# Designing a minibinder for a cupin barrel protein

The target was a Cupin 2 conserved barrel domain-containing protein from the Terrabacteria group.

Target sequence: MAAVERFVIGDAKVWFQRLDQQVHLADVLDKGSGAQMSVGFGRYGKGERNPWKVTYDEALIITKGEFTVDGPDGPVTAHAGEVIYLRANTEVLYQAGEDTELVYVTYPHWLDATEKSAEADRLTEFHPA

Starting binder: RSLESLVREKLREIGFPNARILSIAKGNEIEVDGIKYYKVYVLIRDENGKARFPILHIPVSAL

A model of the two together, with the target as the first chain:
Amino acid sequence: MAAVERFVIGDAKVWFQRLDQQVHLADVLDKGSGAQMSVGFGRYGKGERNPWKVTYDEALIITKGEFTVDGPDGPVTAHAGEVIYLRANTEVLYQAGEDTELVYVTYPHWLDATEKSAEADRLTEFHPA
Amino acid sequence: RSLESLVREKLREIGFPNARILSIAKGNEIEVDGIKYYKVYVLIRDENGKARFPILHIPVSAL
């Protein structure tokens, strides 16, 4: 594996859709890639909502649209070029005010951390699309 | 050999011989020690009903 890699959204080969929503996630780095973090691309349709509990730290880098994370201290909204940070063990509502594209970075790997937590059954909400 | 049969073989090897496969998605290629693999995302329920999401390395040459 290369020591330095570049990814664009078109590099993502596998997209997972949450339930029947316009919420799609695609890891480009994951627990199988030798990296310490997961890195992926996300797409939310305008008005989509995703209740979730992070069992990992997460940075969300908004590249297009308007995205809100509503947590215990109230909503935090970001637009293109802005970053939202979530600390592990935080229950949130992800909300897209517009059609949104973003990059997510997690530590540790979000699939692994979720699987090893009380939230593991939430993984069954995602299917390949 | 089919992807599903290779996935079932790998699941047995890593301790999930009785898992119920919910989905299989063949992802990007990676290379480890000169051998090319697909990353294969497999959502399962194990024999106790617990959800697990292993990422398997399936040799490209096996498909």
């Amino acid at each position: 594996m290369a020591a330095v890699e570049r990814f664009v959204i078109g590099d993502a080969k596998v997209w997972f859709q949450r339930l029947d929503q316009q919420v799609h996630l695609a890891d480009v780095l994951d627990k199988g890639s030798g990296a310490q973090m997961s890195v992926g691309f996300g797409r939310y349709g305008k008005g989509e909502r995703n209740p979730w509990k992070v069992t990992y730290d997460e940075a969300l880098i908004i590249t297009k649209g308007e995205f809100t994370v509503d947590g215990p201290d109230g909503p935090v909204t970001a637009h293109a070029g802005e970053v939202i940070y979530l600390r592990a063990n935080t229950e949130v509502l992800y909300q897209a005010g517009e059609d949104t594209e973003l990059v997510y970075v997690t530590y540790p790997h979000w699939l692994d951390a979720t699987e090893k937590s009380a939230e593991a059954d939430r993984l069954t909400e995602f299917h390949p699309a | 050999r089919s992807l599903e049969s290779l996935v079932r073989e790998k699941l047995r090897e890593i301790g999930f011989p009785n898992a119920r496969i919910l989905s299989i998605a063949k992802g990007n290629e990676i290379e480890v020690d000169g051998i090319k693999y697909y990353k294969v995302y497999v959502l399962i329920r194990d024999e106790n009903g617990k959800a697990r999401f292993p990422i398997l390395h399936i040799p490209v040459s096996a498909l």

All structures and binding effects described here were computed, not measured.

## The fourth and fifth strands

Consider K50W, on the binder's fourth strand, where Lys50 only grazed target Glu115 and Ala120. Predicted binding fell far below that of the starting design, which remained the incumbent. The variant had no reliable placement on the target. Losing a positive charge near an acidic helix may have mattered, though such faint contacts hardly explained the size of the drop.

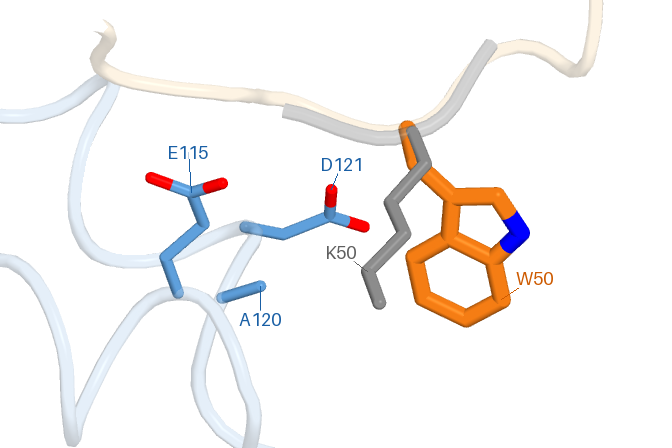
K50W overlaid on the earlier design's pose near target Glu115, Ala120 and Asp121, with the old side chain gray, the new one orange and target residues blue. These views use one predicted model apiece and draw its polar contacts as dashes; the description keeps to bonds found in a majority of the models.

On the fifth strand, I55K replaced an isoleucine that lay against target Asp30 and Lys31. This variant was predicted to bind much less tightly than the incumbent, and its position on the target was uncertain. A flexible, charged lysine was probably a poor substitute for a compact hydrophobic group.

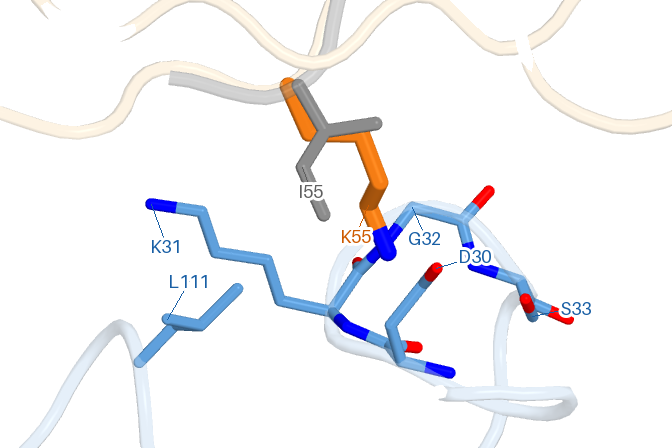
I55K overlaid on the earlier design's pose, beside target Asp30, Lys31 and Gly32.

Another change, K50N, was made to the binder lysine that brushed target Glu115 and Ala120. The computed outcome was a steep decline, with no dependable pose. Since a small polar residue fared as poorly as tryptophan, the loss of lysine seemed a likelier cause than bulk.

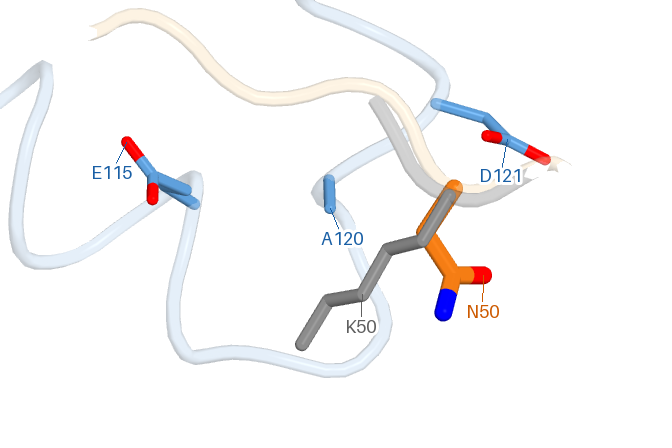
K50N overlaid on the earlier design's pose, near target Glu115, Ala120 and Asp121.

## Around the target's Asp30 to Ser33 loop

K39L altered the third strand, where binder Lys39 formed a salt bridge with target Asp30 and a hydrogen bond with target Ser33. The model indicated a stronger interface, and this variant became the incumbent. Leucine gave up both polar bonds and rested against target Gly32. Exposed polar bonds compete with water, so covering the backbone at a glycine may have been worth more.

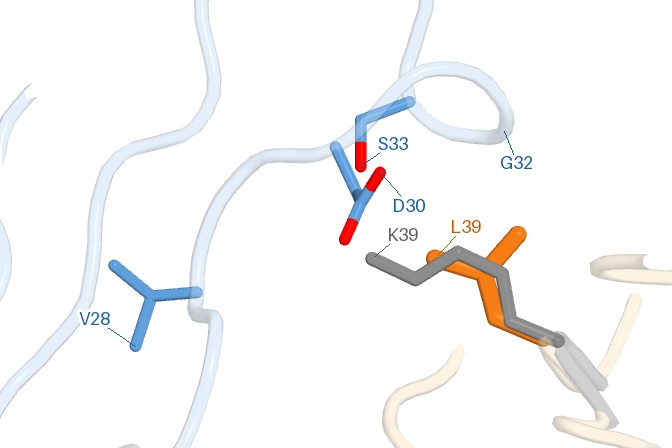
K39L with target Val28, Asp30, Gly32 and Ser33.

Consider I55K again, now alongside Leu39, with binder Ile55 still lying against target Asp30 and Lys31. Predicted binding worsened greatly, and the mutation was dropped. Lys55 touched Asp30 without forming a salt bridge and lost Lys31, perhaps through charge repulsion. Binder Leu43 also lost target Thr124, and binder Lys50 lost a hydrogen bond it had made in the incumbent to the backbone of target Glu115.

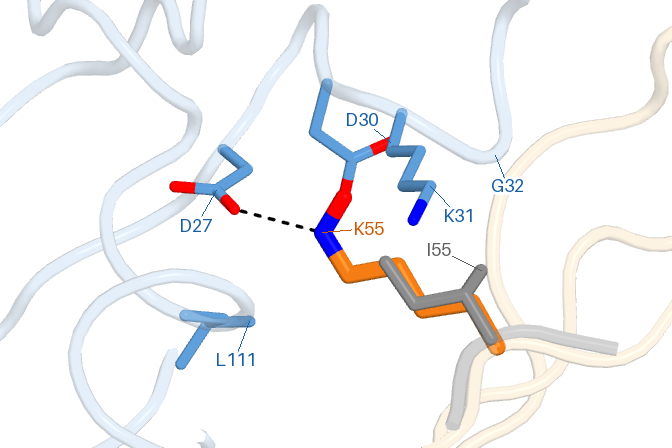
I55K in the Leu39 background, with target Asp30, Lys31, Gly32 and Leu111.

## The hydrophobic center and its margins

L43Q and F53Y were introduced together. Binder Leu43 had contacted target Leu123 and Thr124, while binder Phe53 nestled against target Phe16, Leu111 and Leu123 and made a backbone hydrogen bond to target Glu115. The variant was expected to bind far less tightly than the incumbent and could not be placed reliably. Both mutations brought polar groups to a largely hydrophobic patch, but their effects could not be separated.

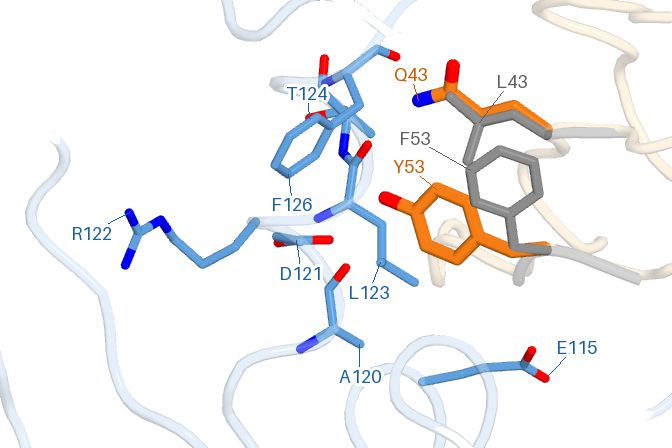
L43Q and F53Y overlaid on the earlier design's pose, near target Glu115, Leu123, Thr124 and Phe126.

Two other changes, K26A and L39F, were made where binder Lys26 skimmed target Val14 and binder Leu39 covered target Gly32. The predicted outcome was a decline, so neither was kept. Ala26 still skimmed Val14, and Phe39 reached both Gly32 and Ser33 of the target. Binder Tyr41 took over from binder Ala25 against Val14, and binder Lys50 lost its hydrogen bond. These shifts suggested a less favorable seating, though either mutation could have caused it.

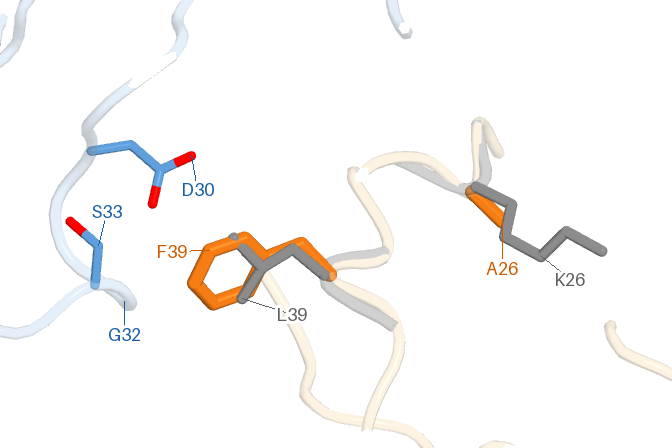
K26A and L39F, with target Asp30, Gly32 and Ser33.

On the first strand, L22M replaced a leucine in marginal contact with target Thr124. In the model, the interface stayed about as strong, and the incumbent stood. Methionine lay more firmly against Thr124, while binder Lys50 again lost its hydrogen bond. The extra peripheral contact apparently brought no net benefit.

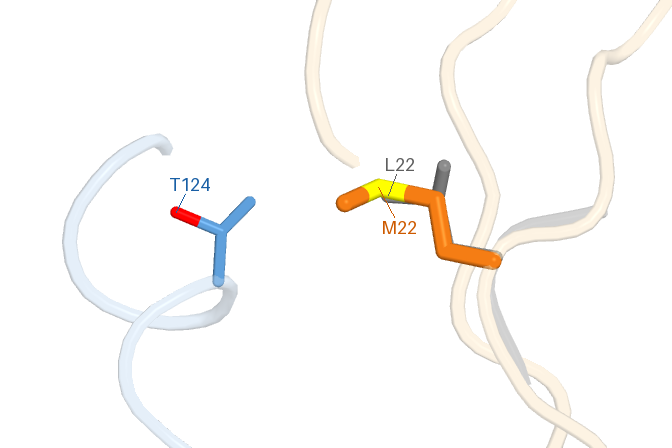
L22M beside target Thr124.

Consider A25T with F53H. Binder Ala25 sat against target Val14 and Pro128, and binder Phe53 against target Phe16, Leu111 and Leu123. The pair worsened predicted binding sharply and left no trustworthy pose. Threonine may have crowded a tight spot, or the smaller, more polar histidine may have covered the hydrophobic patch poorly.

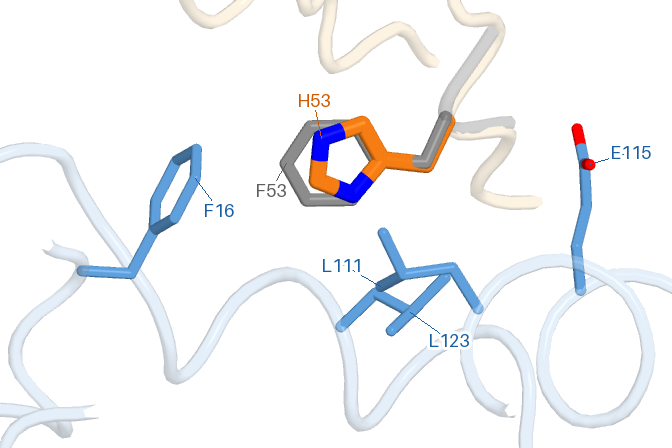
F53H with target Phe16, Leu111, Glu115 and Leu123.

I24Y changed a first-strand residue that only brushed target Pro128. The variant was predicted to bind about as tightly as the incumbent and was not adopted. Tyrosine made the same faint contact, suggesting that this side chain lay mostly outside the interface.

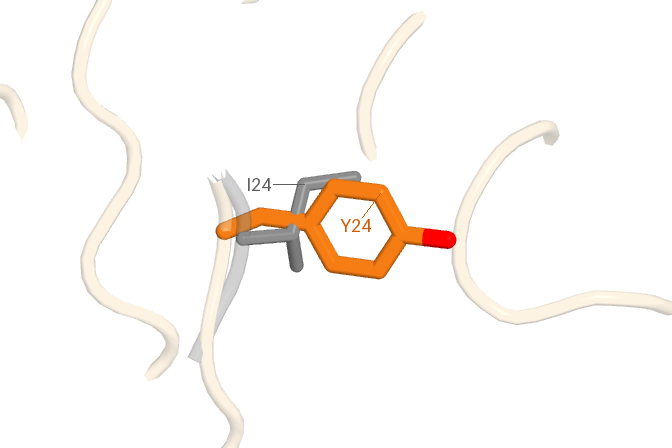
I24Y, with no target residue close enough to be drawn.

The change Y41H was made on the third strand, where binder Tyr41 leaned on target Phe16 and Leu111. The computed outcome was a large decline, and the binding arrangement became uncertain. Histidine's smaller, more polar ring probably could not replace tyrosine's broad face against these hydrophobic residues.

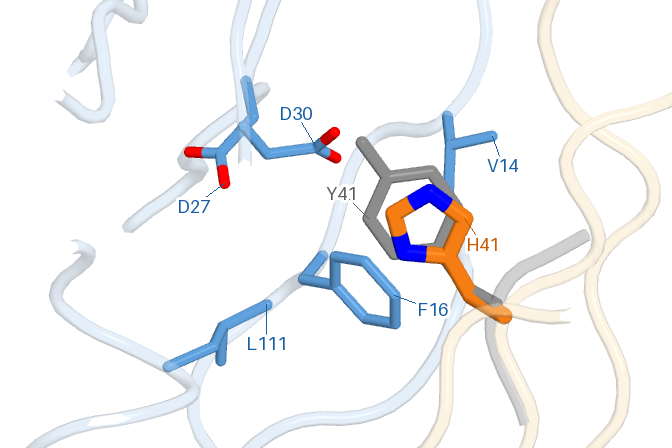
Y41H with target Val14, Phe16, Asp30 and Leu111.

## The second and third strands

I30V and K36L came as a pair. Binder Ile30, on the second strand, grazed target Gly32, and binder Lys36, on the third, had no persistent target contact. The modelled interface strengthened, and both mutations entered the incumbent. Val30 lightly touched target Gly32 and Ser33, while Leu36 remained clear of the target. The contacts did not explain the gain, and neither mutation could be credited alone. Binder Lys50 lost its hydrogen bond here too, so that bond appeared dispensable.

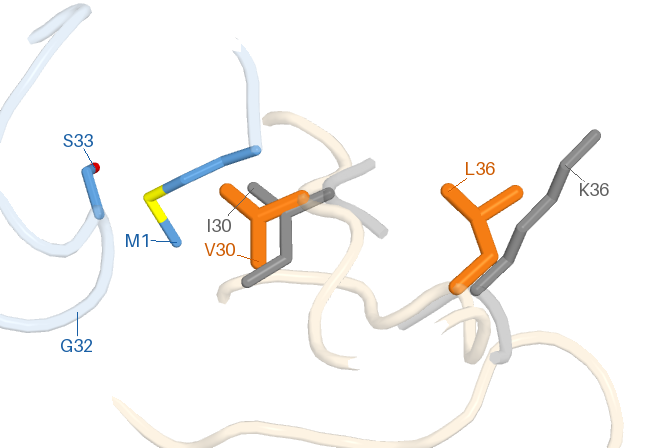
I30V and K36L, with target Met1, Gly32 and Ser33.

## Facing the target's Asp121 helix

Consider R45Y, which replaced the third-strand arginine that formed a salt bridge with target Asp121. Predicted binding worsened greatly, and the incumbent stayed. Tyrosine lay against target Thr124 instead, which apparently could not make up for the lost charge pair. Unlike the salt bridge from binder position 39, this one seemed important.

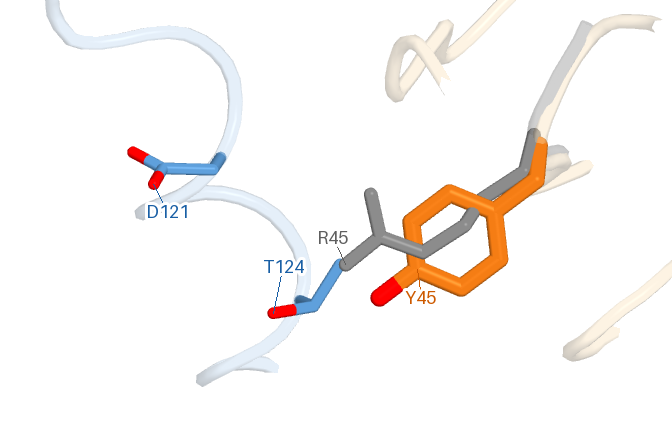
R45Y with target Asp121 and Thr124.

A51G removed a fourth-strand methyl group from a residue in light contact with target Glu115, Ala120, Asp121 and Thr124. The variant was predicted to bind much less tightly than the incumbent, even though glycine made a backbone hydrogen bond to Asp121. Glycine may have loosened the strand or left a small gap unfilled.

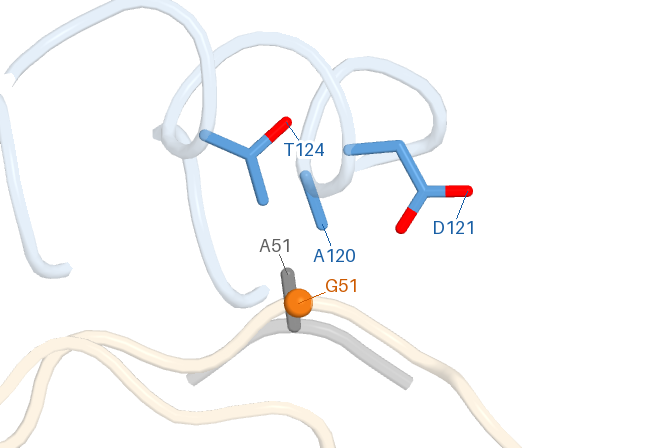
A51G with target Ala120, Asp121 and Thr124.

The changes A51K and H57Y were then made together. Binder Ala51 had those same light contacts, and binder His57, on the fifth strand, lay against target Gly32 and hydrogen-bonded to its backbone. The predicted outcome was a severe decline, without a credible pose. Lysine may have been too long for the space, or tyrosine may have disrupted the hydrogen bond. The pairing left the cause open.

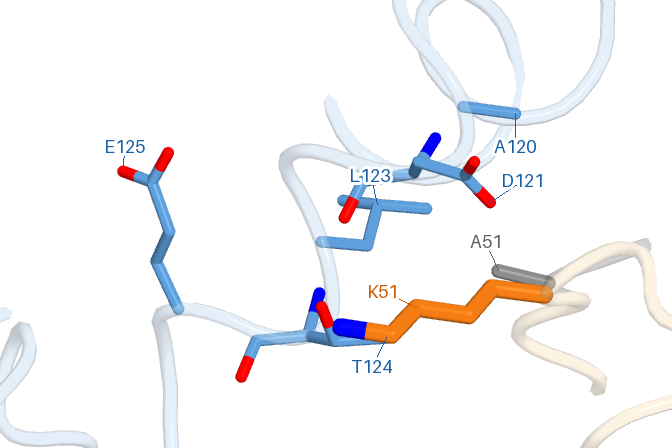
A51K overlaid on the earlier design's pose, near target Ala120, Asp121, Leu123 and Thr124.

## Near the target's Val14, Phe16 and Leu123

K26Y altered the binder loop lysine that skimmed target Val14. The model gave a stronger interface, and this variant became the incumbent. Tyrosine itself still only skimmed Val14, but its neighbors moved. Binder Asn28 left target Lys13 and hydrogen-bonded to the backbone of target Asp27, while binder Ala25 lost Val14. The benefit may therefore have come indirectly, from a reseated loop.

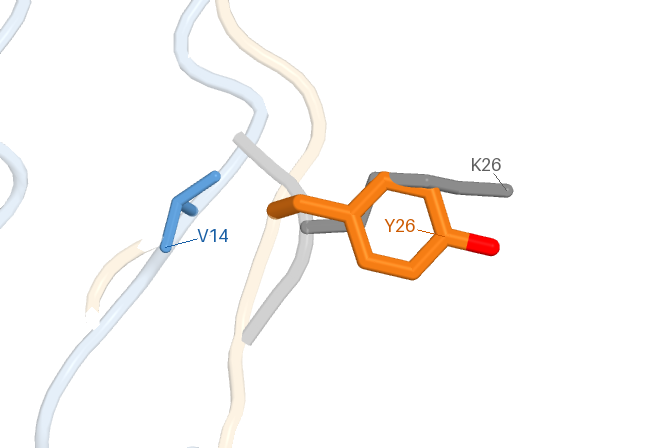
K26Y beside target Val14.

Consider A25L with L43Y. Binder Ala25 now sat against target Phe16 and Pro128, and binder Leu43 against target Leu123 and Thr124. Predicted binding dropped far below the incumbent's, and no convincing pose emerged. Both replacements added bulk at close contacts, so crowding at either site was plausible.

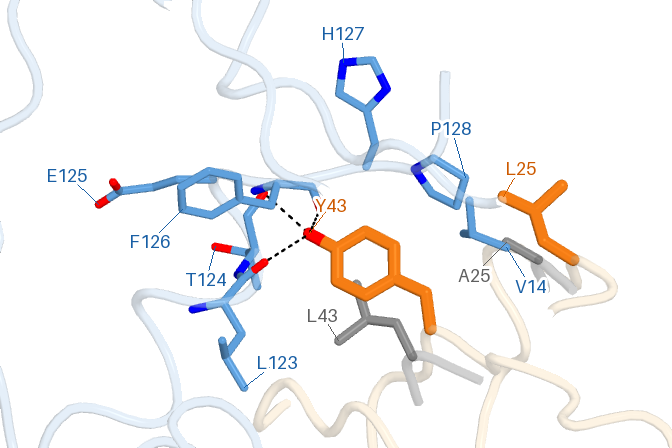
A25L and L43Y, with target Val14, Leu123, Thr124, Phe126 and Pro128.

L43V shortened the binder leucine that touched target Leu123 and Thr124. The variant was expected to bind far less tightly than the incumbent. Valine kept Thr124 but no longer reached Leu123. Binder Leu22 gained contact with Thr124, and binder Ala25 lost target Phe16. Hydrophobicity alone seemed insufficient, and together with the glutamine and tyrosine variants this suggested a need for leucine's size and shape.

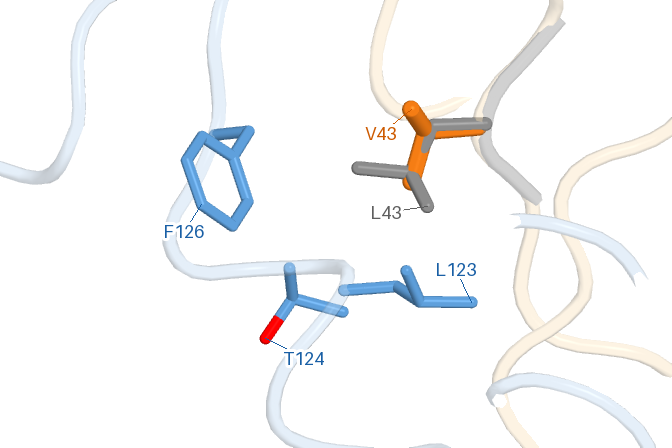
L43V with target Leu123, Thr124 and Phe126.

The change A25K was made to the binder alanine lying against target Phe16 and Pro128. The computed outcome was a large decline, with no reliable placement, and the mutation was discarded. A long, charged side chain probably did not fit this shallow hydrophobic site. The threonine and leucine variants were consistent with a size limit, although each had carried another mutation.

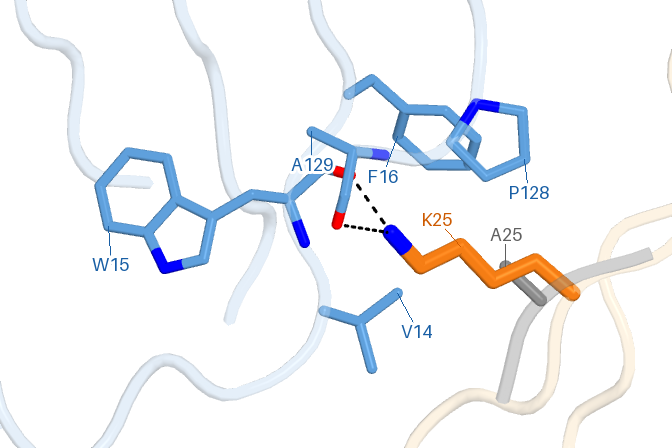
A25K with target Val14, Trp15, Phe16 and Pro128.

## What the predictions favored

The best design carried K26Y, I30V, K36L and K39L. It was predicted to bind far better than the starting design, with a confidently modelled interface.

Final binder: RSLESLVREKLREIGFPNARILSIAYGNEVEVDGILYYLVYVLIRDENGKARFPILHIPVSAL

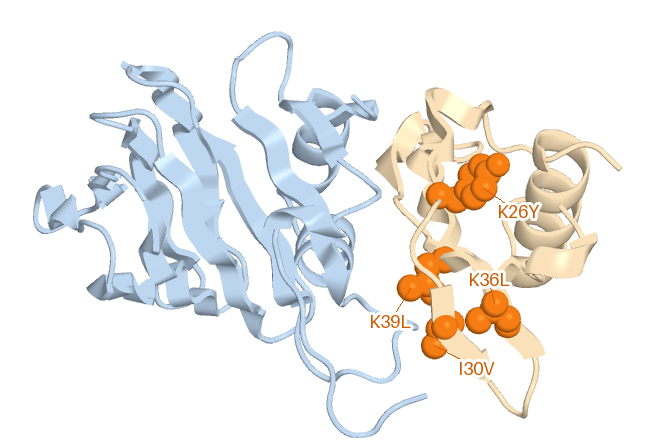
The whole final complex, with the target pale blue, the binder pale orange and the side chains that differ from the start as orange spheres.

The predictions favored a closely fitted hydrophobic center. Binder Tyr41 and Phe53 covered target Phe16 and Leu111, with Phe53 and Leu43 also meeting target Leu123. Binder Ser23 and Ala25 offered small side chains to target Pro128. The evidence was direct for Tyr41, Leu43 and Ala25, whereas Phe53 was changed only in pairs.

Along the target's acidic helices, the predictions favored positive charge. Binder Arg45 paired with target Asp121, and the untested binder Arg52 with target Glu115. Binder Lys50 and Ala51 were also best retained despite their light contacts. At the target's Asp30 to Ser33 loop, aliphatic residues were preferred to lysine at binder positions 39 and 55, while binder Tyr41 and His57 supplied hydrogen bonds. Tyrosine was favored at binder position 26, and binder positions 22 and 24 tolerated the substitutions tried.

The modelled results argued against shrinking the central hydrophobic residues or making them more polar, enlarging binder Ala25, placing glycine at binder position 51, and giving up the salt bridge to target Asp121.